Q: What are the two proteins? The target is a protein tyrosine phosphatase from a Pandoravirus, possibly one domain of it:
MPRETPRERKRGGPAGETTPARVVAHLPSILGHPTTAAATATMTDDDCCPFADRVSKGLYLGDLRAMTSLAQAEAEEQADWCVVTVLSERDLAGLSLPRHVDHHLVIRADDDLAVDLTPEFARAHAVIASALGRGKSVLVHCMAGISRSATIAAAHLILERGIDAPAALAILRRHRRCIGPNAAFRRQLKDLAEANATRVAPCIAAAEPEHGL
The starting binder is a 73-residue minibinder:
MPKVRMKRVTITFDDGSEATAKLVIFGNRIQIYLRFPDREEVISIYPDDGEDNITDEEAAELVAEKALELKSQ

Co-folded model of the target and the binder:
Amino acid sequence: MPRETPRERKRGGPAGETTPARVVAHLPSILGHPTTAAATATMTDDDCCPFADRVSKGLYLGDLRAMTSLAQAEAEEQADWCVVTVLSERDLAGLSLPRHVDHHLVIRADDDLAVDLTPEFARAHAVIASALGRGKSVLVHCMAGISRSATIAAAHLILERGIDAPAALAILRRHRRCIGPNAAFRRQLKDLAEANATRVAPCIAAAEPEHGL
Amino acid sequence: MPKVRMKRVTITFDDGSEATAKLVIFGNRIQIYLRFPDREEVISIYPDDGEDNITDEEAAELVAEKALELKSQ
Repeated sequence: MPRETPRERKRGGPAGETTPARVVAHLPSILGHPTTAAATATMTDDDCCPFADRVSKGLYLGDLRAMTSLAQAEAEEQADWCVVTVLSERDLAGLSLPRHVDHHLVIRADDDLAVDLTPEFARAHAVIASALGRGKSVLVHCMAGISRSATIAAAHLILERGIDAPAALAILRRHRRCIGPNAAFRRQLKDLAEANATRVAPCIAAAEPEHGL
Repeated sequence: MPKVRMKRVTITFDDGSEATAKLVIFGNRIQIYLRFPDREEVISIYPDDGEDNITDEEAAELVAEKALELKSQ
């Protein structure tokens, strides 16, 4: 007879653990029939993103948890770090920042399509490059480690390596799968890479330098 | 300090199409990274109810509502 009983499967059984939050949202139709779901949302925990990921030598991309964990570390451990924080003024309020890090650059920005991070790219790159050159580790973080901090890290890679925005984002995504700058930030990164390539291109054509950044 | 909660959502529409979203919930704020097959959207929501923390149920409802709104554009 059938062998699909849960007793024949030690841990493959679906019993008891598969109750993710499920929400049915109704958008009224033009005809006003609310008994038919216009959409069904199934939500589960997303624990696959670590607090931070190392995305290149000494360079870490993370969320708020990475920064708050560093703030609790011993002063000697903090001194090995530089931090670049990208948070809104509202989210910065009441946070305990690490007080013993080598340097802390704070960029006040929402993750919003109206926000322009372009004015911050050169300064953030200079801070990151300087800290790495001094043998420090650098944490670049925002709230989620998805959009704002990924944009700053990508801008650093563009300026440091002379690569385009898709290449910079591919490097980051290989190491931190959840990254995805918003559409405005992606456009700003594209514009940065195009401007940087124009600045470097005459040098490459004339001297064929491998170090065009 | 409120705990950062990270969620994954799949939204299935009545025409059978889907969108996916990643959510970051911090206190009364929801940051939504919504993905349709042909585009991505980033939305920030601060619910009006004045609570210190939004529940998972409230967050899922708001994400579904936003996904429906954006799909119809």
Where does the binder sit?

A: Its first strand, M6 to D14, lies along target residues A38 to D46, joined by backbone H-bonds. Its second and third strands face target D91, D111 and the loop M143 to I146. Its helix covers the target's V23, L27 and M43, while its loops reach R90, N182 and R186. Structures and outcomes alike are computed, not measured: each mutant is judged from its modelled complex and how favorable that interface looks.

Q: Take the double mutant R29F, V42Y. R29 is on the binder's third strand, V42 in a loop. How does it fare?

A: It comes out behind the baseline in the prediction. R29 starts with a salt bridge to target D91, and F29 has no steady contact. Y42 does well by contacts, adding H-bonds to the P181 backbone and to R186. A likely reason for the drop is the lost charge pair, though the two substitutions are not separated here. The starting design remains the baseline.

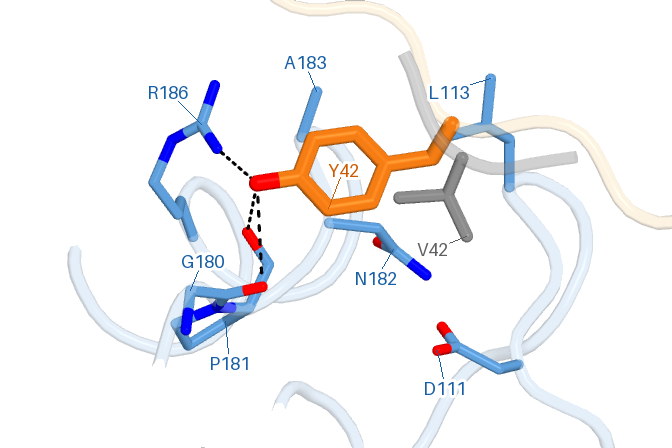
Close-up of V42Y, old side chain gray and new one orange, with target residues including D111, P181, N182 and R186 in blue. Here and below, any dashes link polar atoms that lie close in one sampled model; the discussion ignores those that don't recur across predictions.

Q: And R29E alone?

A: Predicted binding is reduced again. The salt bridge to target D91 becomes two negative charges side by side, which probably repel. Binder N28 gains an H-bond to target R90, but that does not make up the difference. The baseline stays.

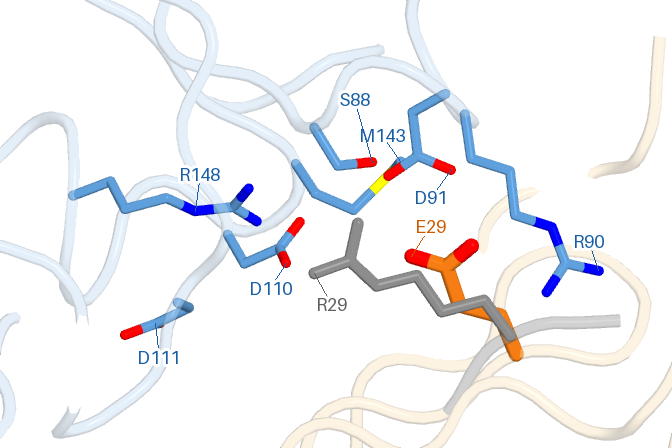
Close-up of R29E with target residues including R90, D91 and D111.

Q: Next is K7P with E57D. K7 is on the first strand, E57 on the helix. What happens?

A: This mutant is expected to be a weaker binder than the baseline, which is kept. K7 packs on target M43 and forms a salt bridge with D45; P7 keeps only the packing. Nearby, M6 loses its backbone H-bond to target D46. D57 does pack on target V23, which E57 hardly reaches. The missing charge pair may explain the fall, but the two substitutions came together.

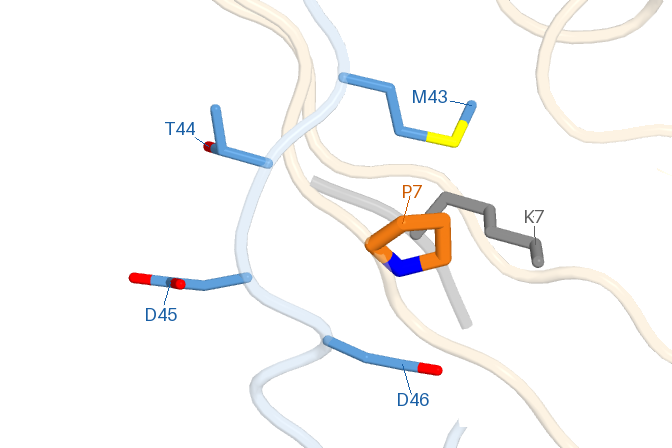
Close-up of K7P with target residues M43, T44, D45 and D46.

Q: What about A60M, on the helix face that meets the target?

A: Computed binding goes down, so the baseline does not change. A60 is small and packs on target V23 and M43. M60 touches more, adding R22, A41 and T42, yet the salt bridge between binder R8 and target D46 disappears. The larger side chain may be crowding a close fit; extra contact alone does not bring a gain.

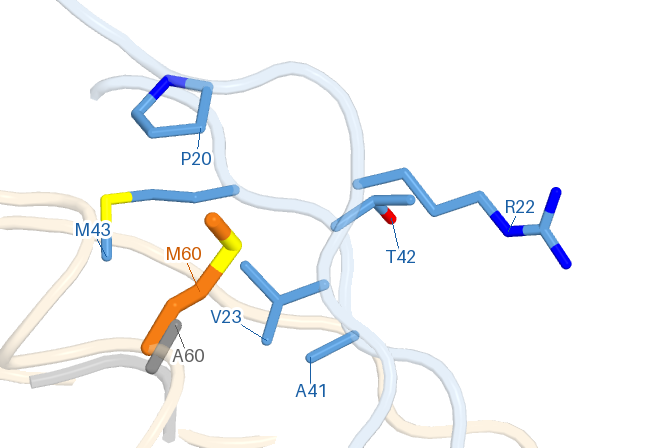
Close-up of A60M with target residues including R22, V23, A41 and M43.

Q: Now M6N with Y46F, one on the first strand and one in a loop?

A: The double mutant falls behind the baseline in the prediction and is not carried forward. N6 keeps the backbone H-bond to target D46 and packs on that residue too, and F46 still packs on R90, as Y46 does. Binder V4 loses its packing on target L64. These contacts are too similar to account for the result with any confidence, or to say which substitution matters.

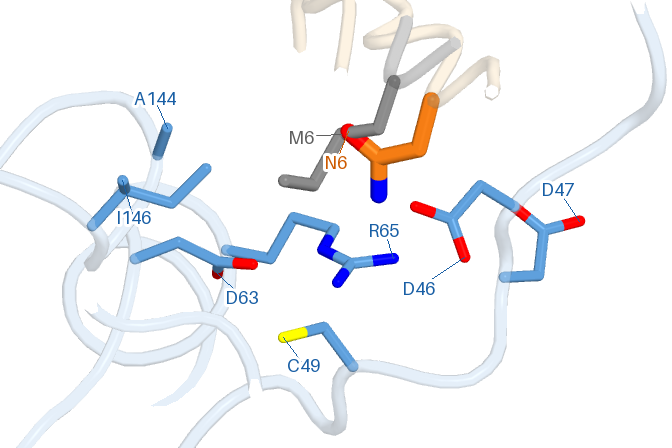
Close-up of M6N with target residues including D46, C49, D63 and R65.

Q: K7F puts an aromatic ring at position 7, with nothing else altered. Does that work?

A: Predicted affinity falls, and the baseline holds. F7 still packs on target M43 but cannot pair with D45. M6 again loses its backbone H-bond to D46, and V9 its packing on M43. The simplest inference is that this spot, beside an acidic residue, favors a positive charge over added hydrophobic bulk.

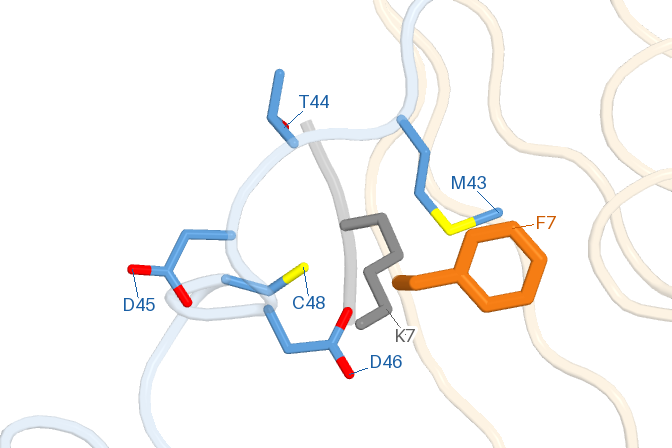
Close-up of K7F with target residues including M43, T44, D45 and D46.

Q: L23Y with R29Q: a tyrosine on the second strand, and a neutral side chain at position 29?

A: Predicted binding is much reduced. The model settles on no trustworthy placement for this mutant, so there are no new contacts to interpret. In the baseline, L23 only grazes target M43, while R29 holds the salt bridge to D91. Q29 carries no charge to replace it, but the size of the drop cannot be assigned to either substitution. The baseline is unchanged.

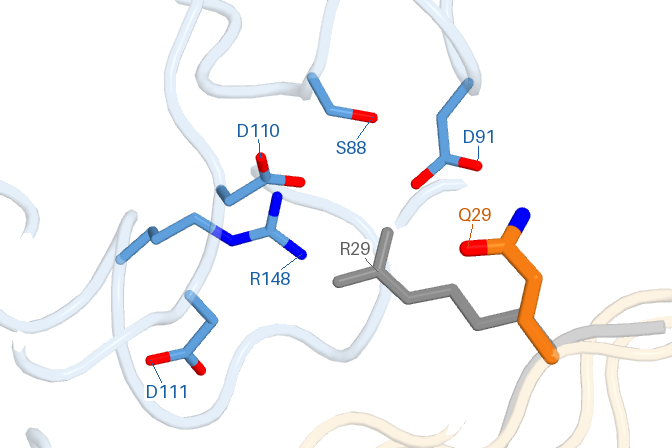
Close-up of R29Q, laid onto the earlier design's pose, with target residues including D91, D111 and R148.

Q: Q31Y with E57Q is another pair, with one substitution on the third strand and one on the helix. How does it compare?

A: It comes out ahead in the prediction and becomes the new baseline, with both substitutions carried forward. Q31 packs on target D111; Y31 instead forms an H-bond to D91 and packs on M143. Q57 packs on target V23, which E57 barely meets. M6 also gains contacts with target D47, C49 and D63. Tyrosine may suit position 31 because it offers both a ring and a polar group, though the pair's gain cannot be divided.

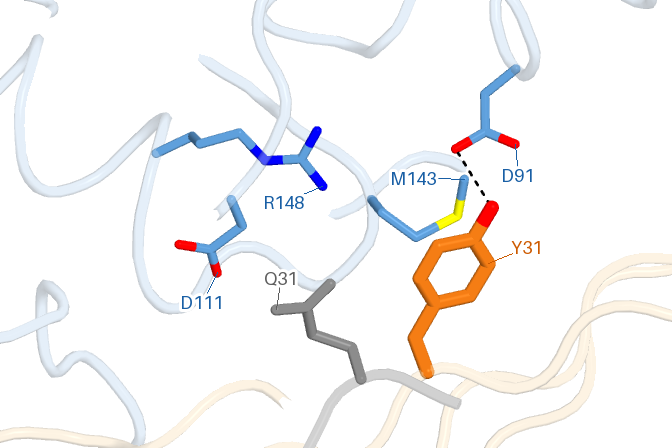
Close-up of Q31Y with target residues D91, D111, M143 and R148.

Q: On that new baseline, what does S44N do on the fourth strand?

A: Predicted binding is essentially unchanged, so the baseline stays as it is. S44 already has an H-bond to target D111. N44 keeps it, adds one to the D111 backbone and packs there as well. Small losses elsewhere, such as M6 against C49 and Q57 against V23, may offset this.

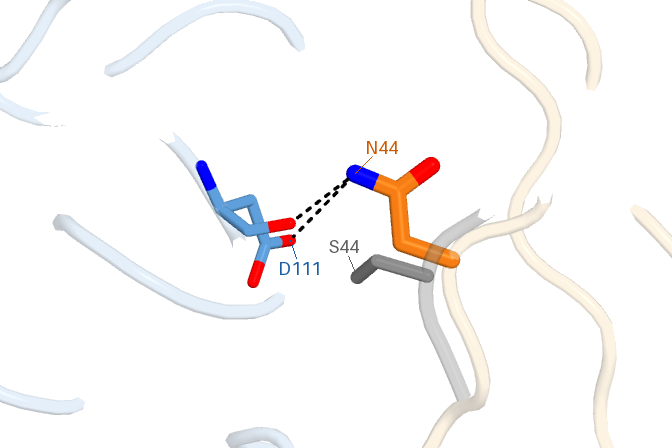
Close-up of S44N with target residue D111.

Q: M6R places a positive charge near several acidic target residues. What is the result?

A: It is predicted to bind less well than the baseline, which remains in place. M6 packs on target D46, C49, D63 and R65. R6 does gain a salt bridge with D63 and an H-bond to the A144 backbone, but it also sits near R65 and R176. Repulsion from those two arginines plausibly cancels the benefit.

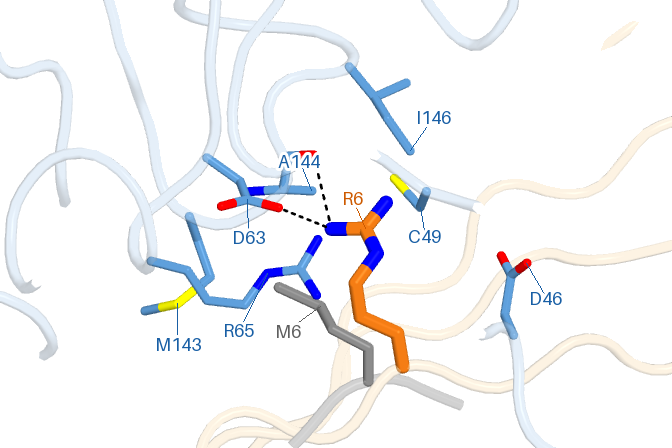
Close-up of M6R with target residues including D46, D63, R65 and A144.

Q: E61R reverses the charge on a helix residue. Better or worse?

A: Better: computed binding goes up, and R61 joins the baseline. E61 packs on target V23, whereas R61 forms an H-bond to the backbone of H26. Q57 now makes one to the V24 backbone, and E65 packs on L27. Some packing by A60 and L68 is lost. The long, polar arginine probably helps by reaching the target's backbone, and here the substitution stands alone.

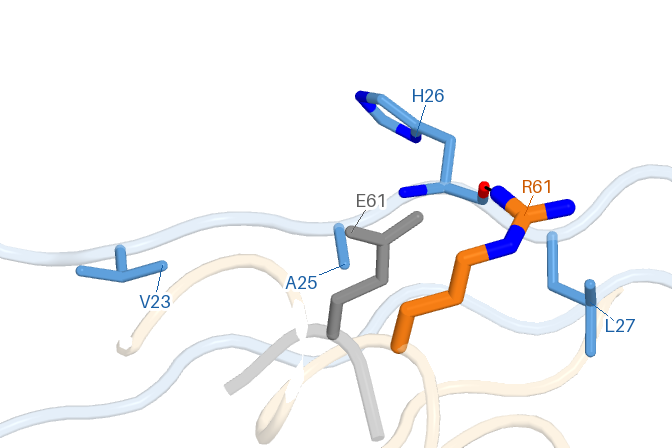
Close-up of E61R with target residues V23, A25, H26 and L27.

Q: With R61 in place, what does F13Q do near the end of the first strand?

A: The mutant is expected to be a weaker binder, and the baseline is kept. F13 packs on target A39, while Q13 makes only slight contact with A38 and A39. Losing a hydrophobic ring beside alanines is a reasonable explanation. The helix contacts shift too, with Q57 dropping its H-bond to the V24 backbone.

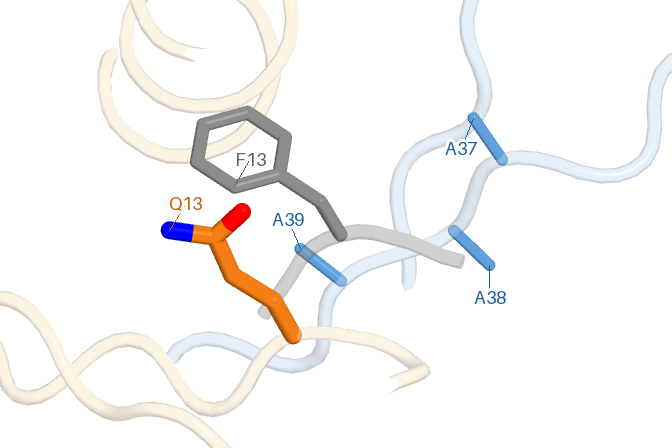
Close-up of F13Q with target residues A37, A38 and A39.

Q: D49P, in a binder loop?

A: Predicted affinity drops below the baseline, which stands. D49 forms a salt bridge with target R90, and P49 has no steady contact with the target. Proline has no charge to offer that arginine, which probably accounts for at least part of the loss. E40 and E41 also lose their packing on target R186 and N182.

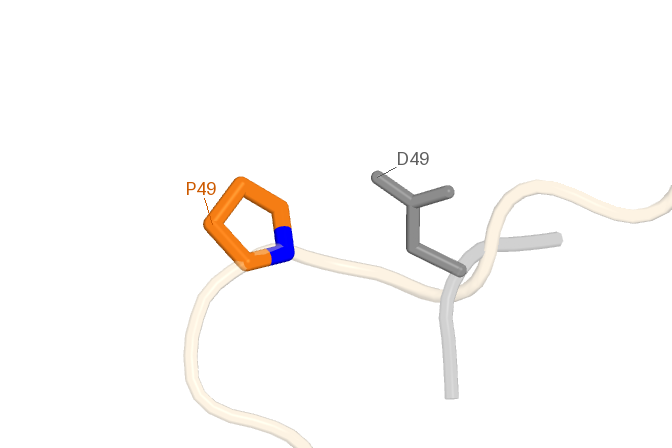
Close-up of D49P, with the old binder laid onto the new pose and no target residue near enough to be drawn.

Q: K22R with Y31Q keeps the charge at position 22 and takes the tyrosine back out of position 31. The effect?

A: This one ranks behind the baseline, so neither substitution is kept. R22 preserves the salt bridge to target D46 and the packing on I146, and adds packing on C178. Q31 gives up the H-bond to D91 and the packing on M143 for an H-bond to R148. Since position 22 changes little, the missing tyrosine ring is the likelier cause, though the pair does not prove it.

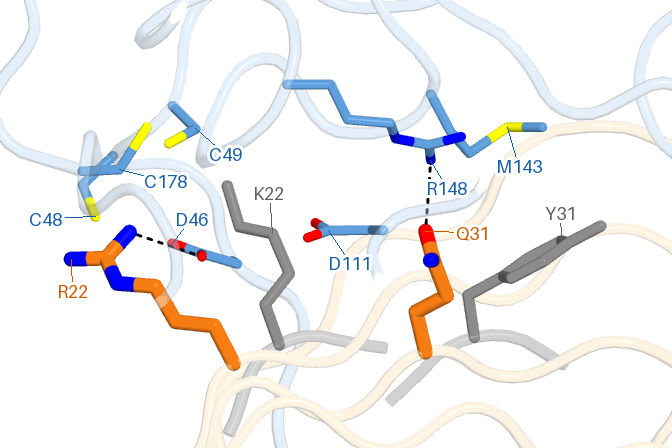
Close-up of K22R and Y31Q with target residues including D46, D111, M143, R148 and C178.

Q: And T10H with A64V, on the first strand and the helix?

A: Predicted binding falls sharply, and the baseline is untouched. H10 keeps the backbone H-bond to target T42, and V64 packs on L27 as A64 does, adding A39 and A41. V9 loses packing on A41, and R35 its H-bond to the I179 backbone. Those changes look too modest for so large a drop, so its cause stays open.

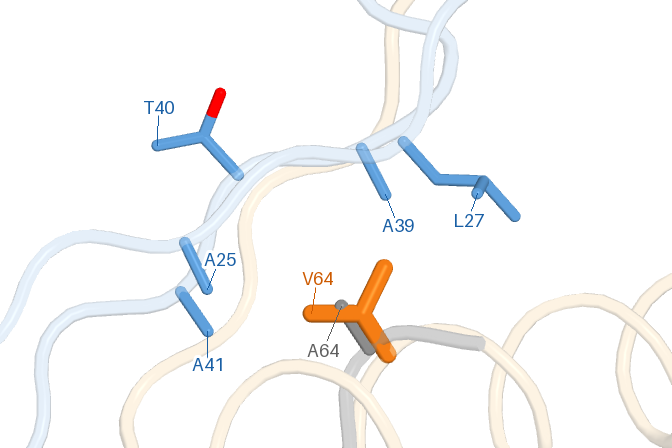
Close-up of A64V with target residues including A25, L27, A39 and A41.

Q: Which design finishes as the best?

A: The baseline carrying Q31Y, E57Q and E61R, whose predicted binding is far better than the starting design's:
MPKVRMKRVTITFDDGSEATAKLVIFGNRIYIYLRFPDREEVISIYPDDGEDNITDQEAARLVAEKALELKSQ

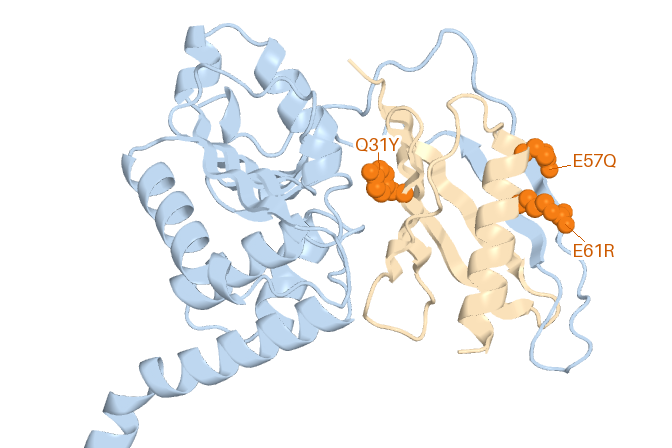
The whole final complex, target pale blue and binder pale orange, with the side chains that differ from the start as orange spheres.

Q: So what does this target want from a binder?

A: The predictions favor a first strand that pairs with target residues A38 to D46 and carries the right side chains. Position 7 favors lysine, facing D45: phenylalanine alone lowers the prediction, as does proline alongside another substitution. Position 6 favors methionine over arginine; asparagine also ranks lower, but only in a pair. Position 13 favors a hydrophobic ring against A39.

Charge should match the target's. Position 29 favors arginine opposite D91, with glutamate the clearest case against; phenylalanine and glutamine also do worse, both in pairs. Position 49 favors aspartate opposite R90. At position 31, tyrosine fits both pairs that test it, between D91 and M143, but neither isolates it.

On the helix, position 60 favors small alanine near V23 and M43, and position 61 favors arginine, which reaches the H26 backbone. Glutamine at 57 arrives with Y31, so its own share is unknown. Position 44 tolerates serine or asparagine beside D111.

What to avoid is putting like charges together, trading a salt bridge for bulk, and counting contacts as proof: several mutants gain contacts and still fall behind. Whether any of these designs really binds is unknown.